The target is primosome assembly protein PriA from Streptomyces, possibly a single domain of it.

Target sequence: MPYIAWHPRTRRPLVVLTRSGAGARVRLVHSDTPFEVPVPELQHYPWAADPHAPPGFVAVLLDTPHAVREGDWVVVVGCARRVRAQAACSAGSRVLELEGYGKWVLAAPRVAYRRPSAGGRAP

Starting binder sequence, the first parent sequence: MSKKEIIKRLEKMIKVTKEIIEELASMLKYASDKDLDDIMQDIENLEDIKDGLYNLIYEVEQM

Here is the predicted structure of the unmutated complex.
């Protein structure tokens, strides 16, 4: 199951797709292109060190565009931007209305930032 | 040129952009620490371009 890790060498969060031996297949949080990093370079995801996360928000993996929620933040053109509204569009994509940006199409799996629920619901 | 033909060309541009990203990503394994940030930035810039191409497809579909 994919998860988000911290990569100090690049100072970026990475989605870990698979691990095999000493290597991990990863991607940037706003990319669908995989690459390889050594497993020892990965650390736990530290909320305070993520440069794209708004204060109090945590990274969540959107496995499909349908998983996006209003109030989520997505990185678009170097900035985290708040999802104000969303609607379905072709081929299972979602068109998002991003504050301060306009319309943007979520077409693939992606990481978003989400405010945890008050009171902390258990899984 | 029809909407379908315009969308096809935009999809080809997406494919080429992805191929370039994949090539840059393949360099990361062997990159020095000095070069690593530049390669990551180039990948991120190309990802933004690819996102823009998906947006253009949406806009053409609405015409």
């Amino acid at each position: 199951m994919p998860y988000i890790a911290w990569h100090p060498r690049t100072r970026r969060p990475l989605v870990v797709l698979t691990r095999s031996g000493a290597g991990a297949r990863v991607r940037l949080v706003h990319s669908d292109t995989p690459f390889e990093v050594p497993v020892p370079e990965l650390q736990h995801y530290p909320w305070a060190a993520d440069p794209h996360a708004p204060p109090g928000f945590v990274a969540v993996l959107l496995d499909t565009p349908h998983a996006v929620r209003e109030g989520d933040w997505v990185v678009v053109v170097g900035c985290a931007r708040r999802v104000r509204a969303q609607a379905a569009c072709s081929a299972g994509s979602r068109v998002l209305e991003l504050e301060g940006y306009g319309k943007w199409v979520l077409a693939a799996p992606r990481v978003a930032y989400r405010r945890p629920s008050a009171g902390g619901r258990a899984p | 040129m029809s909407k379908k033909e315009i969308i096809k060309r935009l999809e080809k541009m997406i494919k080429v952009t992805k191929e370039i990203i994949e090539e840059l990503a393949s360099m990361l394994k062997y990159a020095s620490d000095k070069d690593l940030d530049d390669i990551m930035q180039d990948i991120e810039n190309l990802e933004d371009i690819k996102d823009g191409l998906y947006n253009l497809i949406y806009e053409v579909e609405q015409m």

Every structure and every effect on binding described here comes from computer prediction and the scoring of modelled interfaces, not from measurement.

## Candidate 1: A25M and K50I

What happens when helix 1 of the binder receives a longer hydrophobic side chain through A25M, while helix 2 exchanges a positive charge for a hydrophobic chain through K50I?

Result: The pair is predicted to destabilize the complex, so the parent sequence stays as it was. Ala25 packs against the target's Phe35, and Met25 reaches Thr33 as well. Lys50 forms a salt bridge with the target's Asp32, whereas Ile50 has no lasting contact. One inference is that uncharged Ile50 offers nothing in return for the lost charge pairing, but the two mutations are not separated.

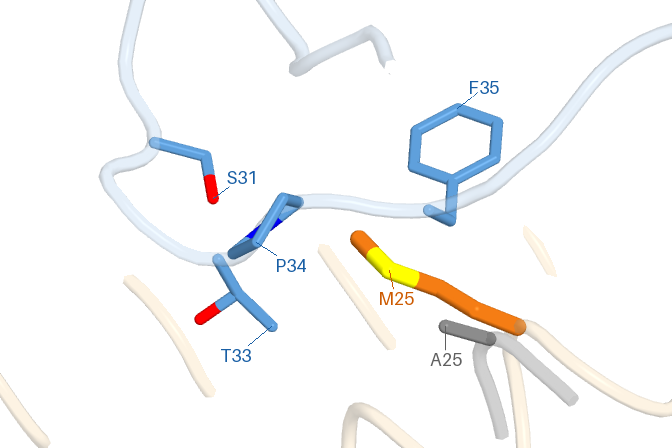
Close-up of A25M, with the old side chain in gray, the new one in orange, and the target's Ser31, Thr33, Pro34 and Phe35 in blue. Here and below, any dashes link polar atoms that lie close in one sampled model; only those that persist from model to model count as bonds in the text.

## Candidate 2: L36I and E44L

Both mutations lie on helix 2. L36I swaps one hydrophobic side chain for another of equal size; E44L removes a negative charge. Does the complex notice?

Result: Hardly; the pair is predicted to be tolerated, with no clear gain, and is not carried forward. Ile36 keeps Leu36's packing against the target's Arg9 and Thr10. Glu44 has a salt bridge with Arg12 and packs on His30, while Leu44 only grazes Arg12 and Leu28. The binder's Asp37 also shifts its salt bridge from Arg12 to Arg11. The contacts do not show what offsets the loss at position 44.

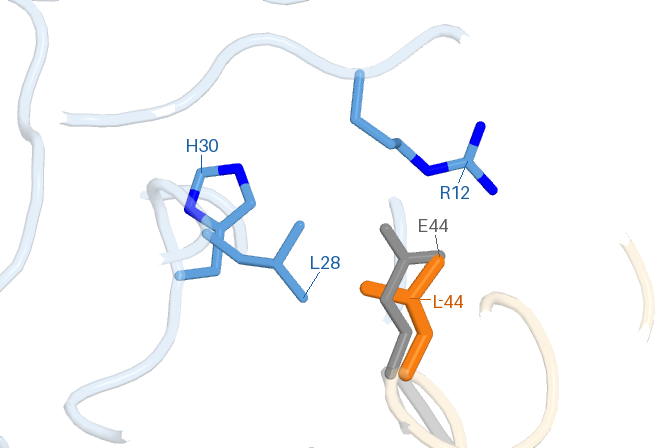
Close-up of E44L with the target's Arg12, Leu28 and His30.

## Candidate 3: K50P and Y54F

Again on helix 2, K50P introduces proline, and Y54F removes a tyrosine's hydroxyl group. How does the complex respond?

Result: This candidate ranks worse, and the parent sequence is retained. Before the change, Lys50 pairs with the target's Asp32 and Tyr54 packs on Ala107. Afterwards, the model does not place either new side chain reliably, so their contacts cannot be described. Proline is known to disturb helices, which is a plausible reason for the setback, though Y54F could share in it.

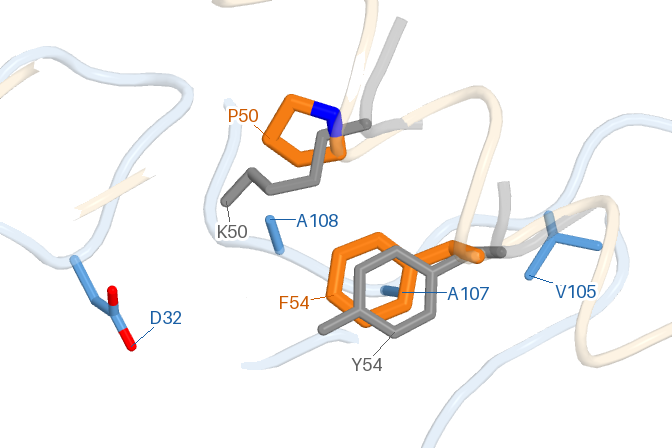
Close-up of Y54F and K50P with the target's Asp32, Val105, Ala107 and Ala108.

## Candidate 4: E47Q and N55T

On helix 2, E47Q trades a negative charge for a neutral amide of similar size, and N55T puts a smaller polar residue further along. Is this exchange useful?

Result: It is predicted to be advantageous, and both mutations enter the parent sequence. Glu47 hydrogen-bonds to the target's Ser31 but sits near the like charge of Asp32. Gln47 keeps the Ser31 bond and adds one to the backbone of Asp32. Thr55 keeps a hydrogen bond to the backbone of Val105 but gives up Asn55's bond to the backbone of Lys103 and its packing on Trp104. Relief of charge repulsion at position 47 is a reasonable inference, although N55T is not tested alone.

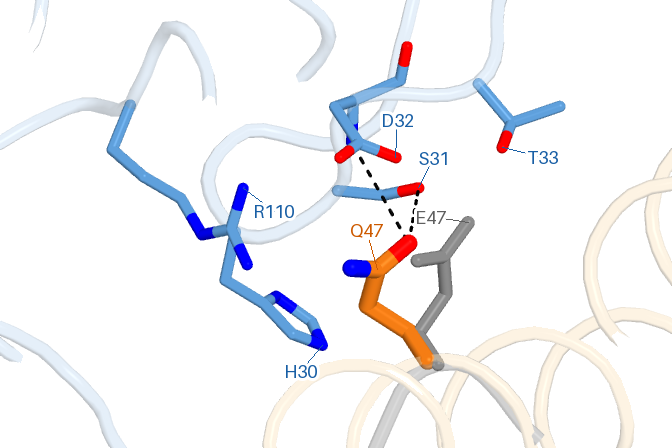
Close-up of E47Q with the target's His30, Ser31, Asp32, Thr33 and Arg110.

## Candidate 5: I43W and E44D

Two neighbours on helix 2 change: I43W installs a large aromatic side chain, and E44D shortens an acidic one. Can the interface accommodate both?

Result: Not well; the pair is predicted to be harmful, and the parent sequence is unchanged. Ile43 packs on the target's Leu28, and Trp43 spreads to Ser31 too. Asp44 keeps the salt bridge with Arg12 but loses Glu44's packing on Leu28 and His30. Contacts made by the binder's Ile21, Asp37 and Gln47 also disappear. Trp43's bulk may disturb these neighbours, but the shorter acid may contribute.

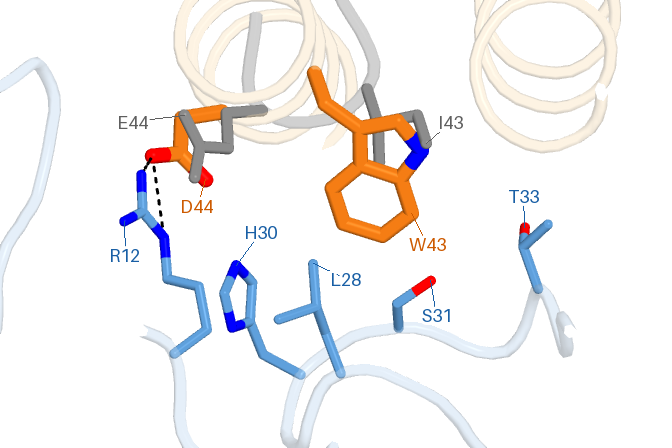
Close-up of I43W and E44D with the target's Arg12, Leu28, His30, Ser31 and Thr33.

## Candidate 6: Y54N and E59Q

Towards the end of helix 2, Y54N replaces an aromatic residue with a small polar one, and E59Q neutralizes an acid. What is the effect?

Result: The complex is predicted to be about as stable as before, and neither mutation is kept. In the current parent, Tyr54 packs on the target's Val105 and Ala107; Asn54 keeps only Val105. Glu59 has just a marginal contact with Lys103, and Gln59 has no lasting one. With so little at stake at position 59, a small effect is unsurprising.

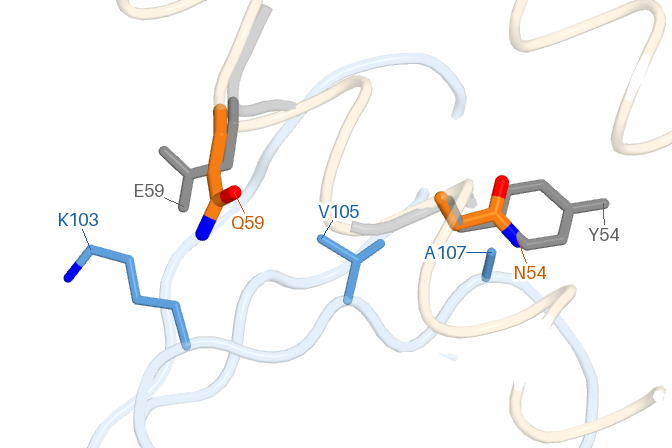
Close-up of Y54N and E59Q with the target's Lys103, Val105 and Ala107.

## Candidate 7: E44L and D51V

Here two acids on helix 2 become hydrophobic, through E44L and D51V. Does the complex tolerate losing both charges?

Result: No; the combination is predicted to be severely damaging and is dropped. Glu44 pairs with the target's Arg12 and packs on Leu28 and His30. Asp51 pairs with Arg110 and packs on Trp104. The model gives no trustworthy placement for the replacements. Since E44L is tolerated in Candidate 2, suspicion falls on the loss of Asp51's charge, but that was in another parent and with another partner.

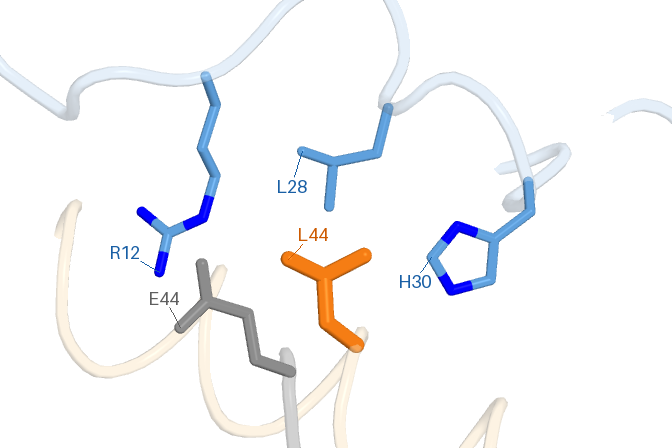
Close-up of E44L with the target's Arg12, Leu28 and His30.

## Candidate 8: D33A and E44K

D33A removes a negative charge near the start of helix 2, and E44K reverses one further along. How much does the complex depend on them?

Result: Less than their charges suggest: the candidate ranks level with the parent sequence, which stands. Asp33 has a salt bridge with the target's Arg9, and Ala33 has no stable contact. Glu44 loses its salt bridge with Arg12 and its packing on Leu28 and His30; Lys44 merely brushes Gly78. The contacts do not explain why these losses cost so little.

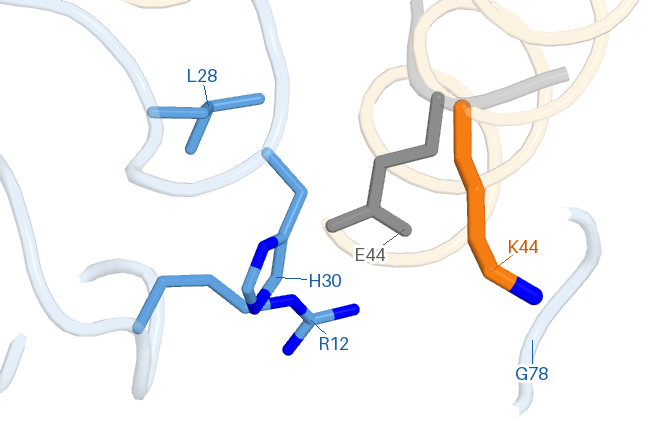
Close-up of E44K with the target's Arg12, Leu28, His30 and Gly78.

## Candidate 9: Q41E and K50Y

On helix 2, Q41E adds a negative charge, and K50Y replaces a positive one with an aromatic ring. Which way does the balance tip?

Result: Neither way; the pair is predicted to be harmless, and the parent sequence remains. Residue 41 touches the target's Arg12 only lightly before and after. Tyr50 gives up the salt bridge with Asp32 but packs on Ala108. Elsewhere, the binder's Glu22 gains hydrogen bonds to Ser31 and the backbone of Asp32, while Asp37 loses its salt bridge with Arg12. These gains may offset the losses.

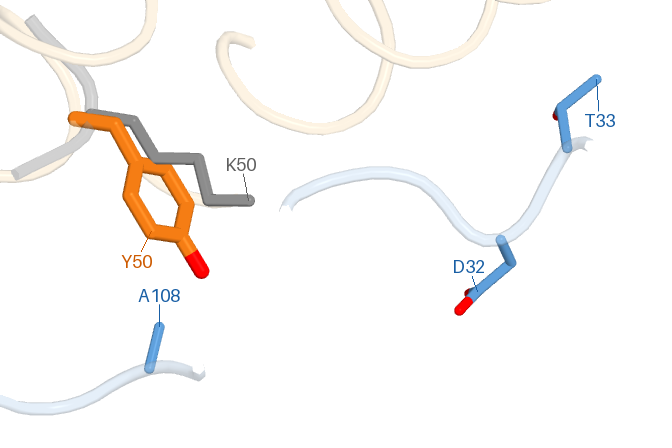
Close-up of K50Y with the target's Asp32, Thr33 and Ala108.

## Candidate 10: Q47D and Y54I

Q47D brings a shorter, negatively charged side chain to helix 2, and Y54I replaces an aromatic residue with a branched hydrophobic one. Does either property matter?

Result: Not noticeably, as stability is predicted to be unchanged; the mutations are set aside. Asp47 retains the hydrogen bond to the target's Ser31 but loses the one to the backbone of Asp32, whose like charge is now nearby. Ile54 keeps Val105 and releases Ala107. The retained Ser31 bond may help to limit the cost at position 47.

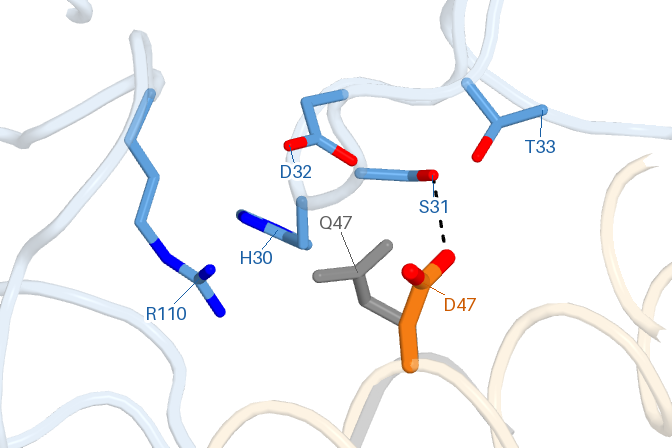
Close-up of Q47D with the target's His30, Ser31, Asp32, Thr33 and Arg110.

## Candidate 11: L28K and Q41N

L28K places a positive charge on helix 1, and Q41N shortens a polar side chain on helix 2. What follows?

Result: A large loss: the pair is predicted to strongly destabilize the complex and is rejected. Both Leu28 and Lys28 pack on the target's Phe35, while Asn41 gains a hydrogen bond to Arg12. The likely inference is that a charged chain suits the hydrophobic surface of Phe35 less well than leucine, although Q41N has not been ruled out as a contributor.

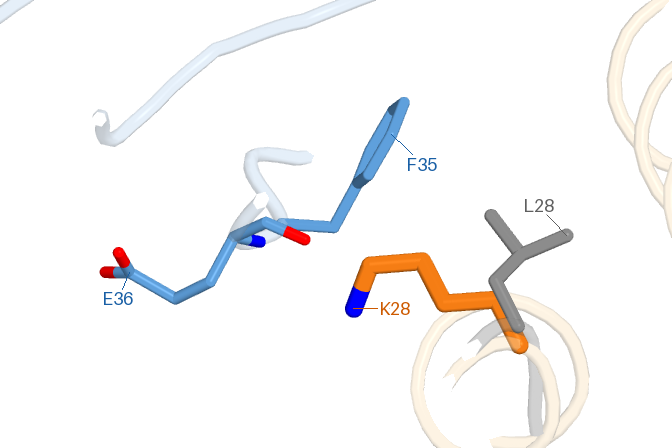
Close-up of L28K with the target's Phe35 and Glu36.

## Candidate 12: Q47K and Y54M

On helix 2, Q47K introduces a long positive side chain, and Y54M a flexible hydrophobic one. Are these good substitutes?

Result: They are predicted to be highly damaging, so the parent sequence persists. Gln47's contacts with the target's Ser31 and Asp32 vanish; Lys47 instead packs on His30 and hydrogen-bonds to its backbone. Met54 keeps Ala107 but loses Val105. Losing the Ser31 hydrogen bond is a plausible cause, though the change at position 54 may add to it.

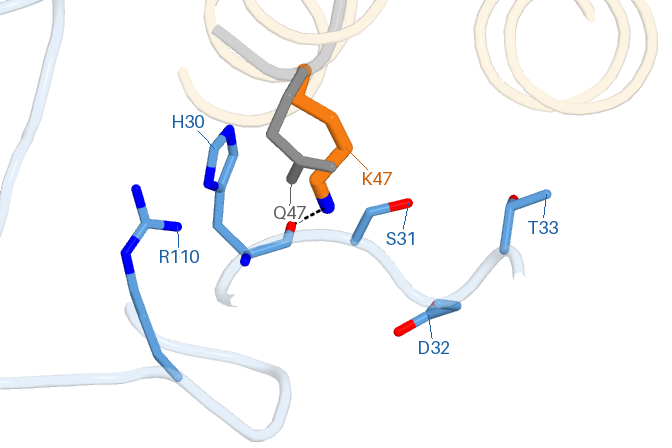
Close-up of Q47K with the target's His30, Ser31, Asp32, Thr33 and Arg110.

## Candidate 13: I21Q and Y54T

I21Q makes a helix 1 position polar, and Y54T places a small polar residue on helix 2. Does added polarity pay?

Result: This candidate ranks better, and both mutations join the parent sequence. Ile21 packs on the target's Thr33; Gln21 still does and adds a hydrogen bond to it. Thr54 keeps Tyr54's contact with Val105 but not Ala107. The polar match between Gln21 and Thr33 may account for some of the gain, but the mutations arrive together.

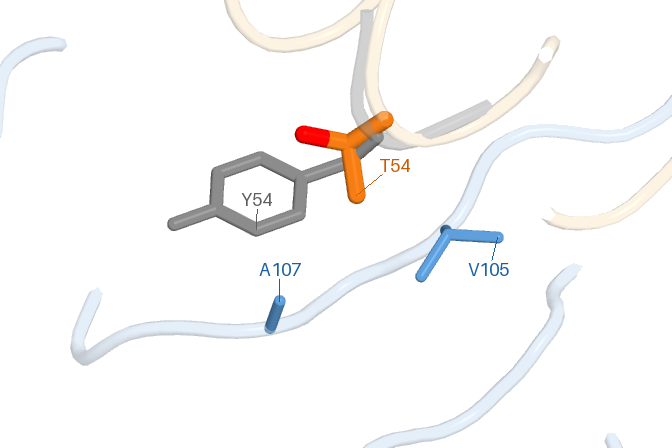
Close-up of Y54T with the target's Val105 and Ala107.

## Candidate 14: D37N and I43F

Helix 2 now loses a negative charge through D37N and gains an aromatic ring through I43F. What does this do to the complex?

Result: It is predicted to be harmful, and the parent sequence is kept. Asp37 has a salt bridge with the target's Arg12 and a backbone hydrogen bond to it; Asn37 barely meets Arg11. Phe43 extends Ile43's packing from Leu28 to His30 and Ser31, yet Gln21 loses both contacts with Thr33. The lost charge pairing and the added bulk are both possible causes.

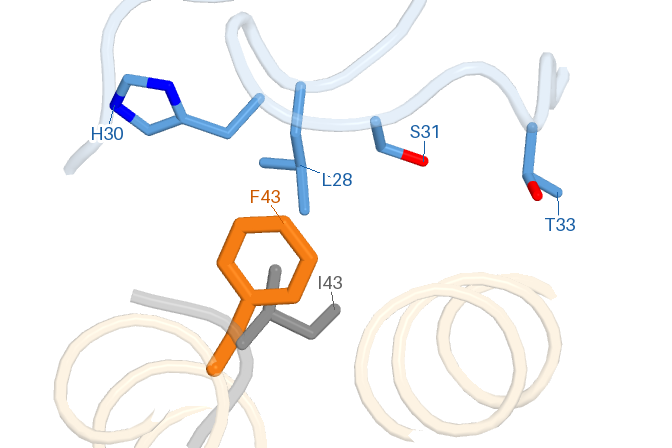
Close-up of I43F with the target's Leu28, His30, Ser31 and Thr33.

## Candidate 15: Q47H and Y58V

Q47H puts a ring in place of an amide on helix 2, and Y58V trims an aromatic residue near the helix's end. Can the interface absorb both?

Result: No, they are predicted to be very damaging and are not adopted. His47 packs on the target's His30, Ser31 and Asp32 but loses Gln47's hydrogen bonds and its packing on Arg110. Tyr58 packs on Cys89, Val95 and Val105; the smaller Val58 has no steady contact. Losing that hydrophobic packing could explain much of the drop, with Q47H possibly adding to it.

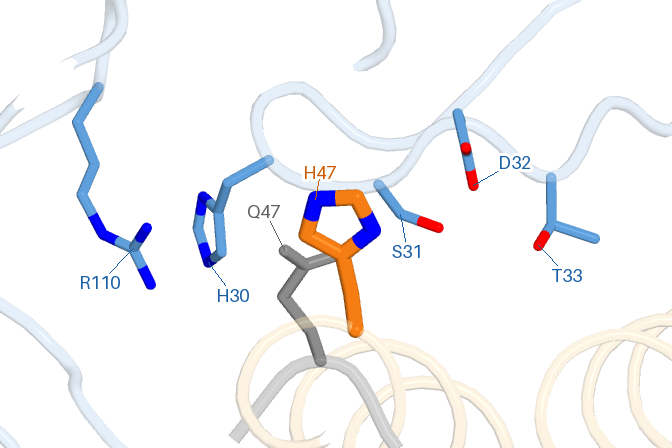
Close-up of Q47H with the target's His30, Ser31, Asp32, Thr33 and Arg110.

## Candidate 16: I43A and E44K

I43A shrinks a hydrophobic side chain on helix 2, and E44K reverses the charge beside it. Is the parent sequence improved?

Result: No; the pair is predicted to be damaging, and the parent sequence holds. Ala43 scarcely reaches the target's Leu28, which Ile43 packs against. Lys44 loses Glu44's contacts with Arg12, Leu28 and His30, gaining only faint ones with Val75 and Gly78. Because E44K is tolerated beside D33A in Candidate 8, the shortened residue 43 is a reasonable suspect, not a proven one.

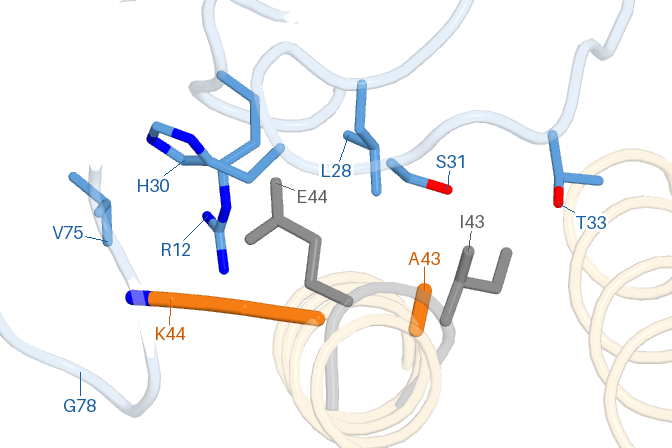
Close-up of E44K and I43A with the target's Arg12, Leu28, His30, Ser31, Thr33, Val75 and Gly78.

## The overall best design

The best design is the parent sequence from Candidate 13, carrying I21Q, E47Q, Y54T and N55T. It is predicted to be far better than the starting design.

Final binder sequence: MSKKEIIKRLEKMIKVTKEIQEELASMLKYASDKDLDDIMQDIENLQDIKDGLTTLIYEVEQM

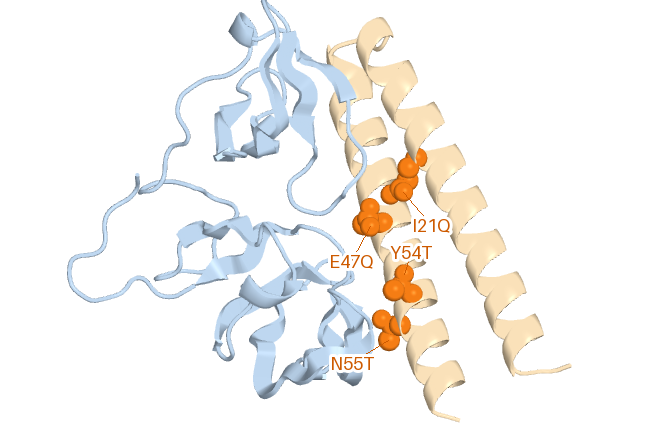
The whole final complex, with the target in pale blue, the binder in pale orange, and the side chains that differ from the start shown as orange spheres.

## What this target wants from a binder

The predictions favor a hydrophobic core with polar and charged contacts around it. Leu28 belongs against the target's Phe35, and a lysine there is best avoided. At position 43, isoleucine suits Leu28: tryptophan, phenylalanine and alanine all appear in losing pairs, so a medium-sized hydrophobic side chain looks safest. Tyr58 is worth keeping for its packing on Cys89, Val95 and Val105.

Position 47 favors a side chain that hydrogen-bonds to Ser31. Glutamine does so without adding a negative charge near Asp32, and aspartate is tolerated; lysine and histidine lose that bond and appear in strongly damaging pairs. Glutamine at position 21 suits Thr33.

Among the charges, Asp51 facing Arg110 and Asp37 facing Arg12 deserve caution, though neither is tested alone. Glu44 also pairs with Arg12, but its replacements have mixed outcomes, and Asp33 appears dispensable in the one pair that removes it. Lys50 pairs with Asp32; tyrosine is tolerated there, while isoleucine and proline occur in harmful pairs.

Position 54 is permissive: asparagine and isoleucine are tolerated, and threonine is part of an improvement. Threonine at position 55 also arrives with an improvement, so its own value remains uncertain.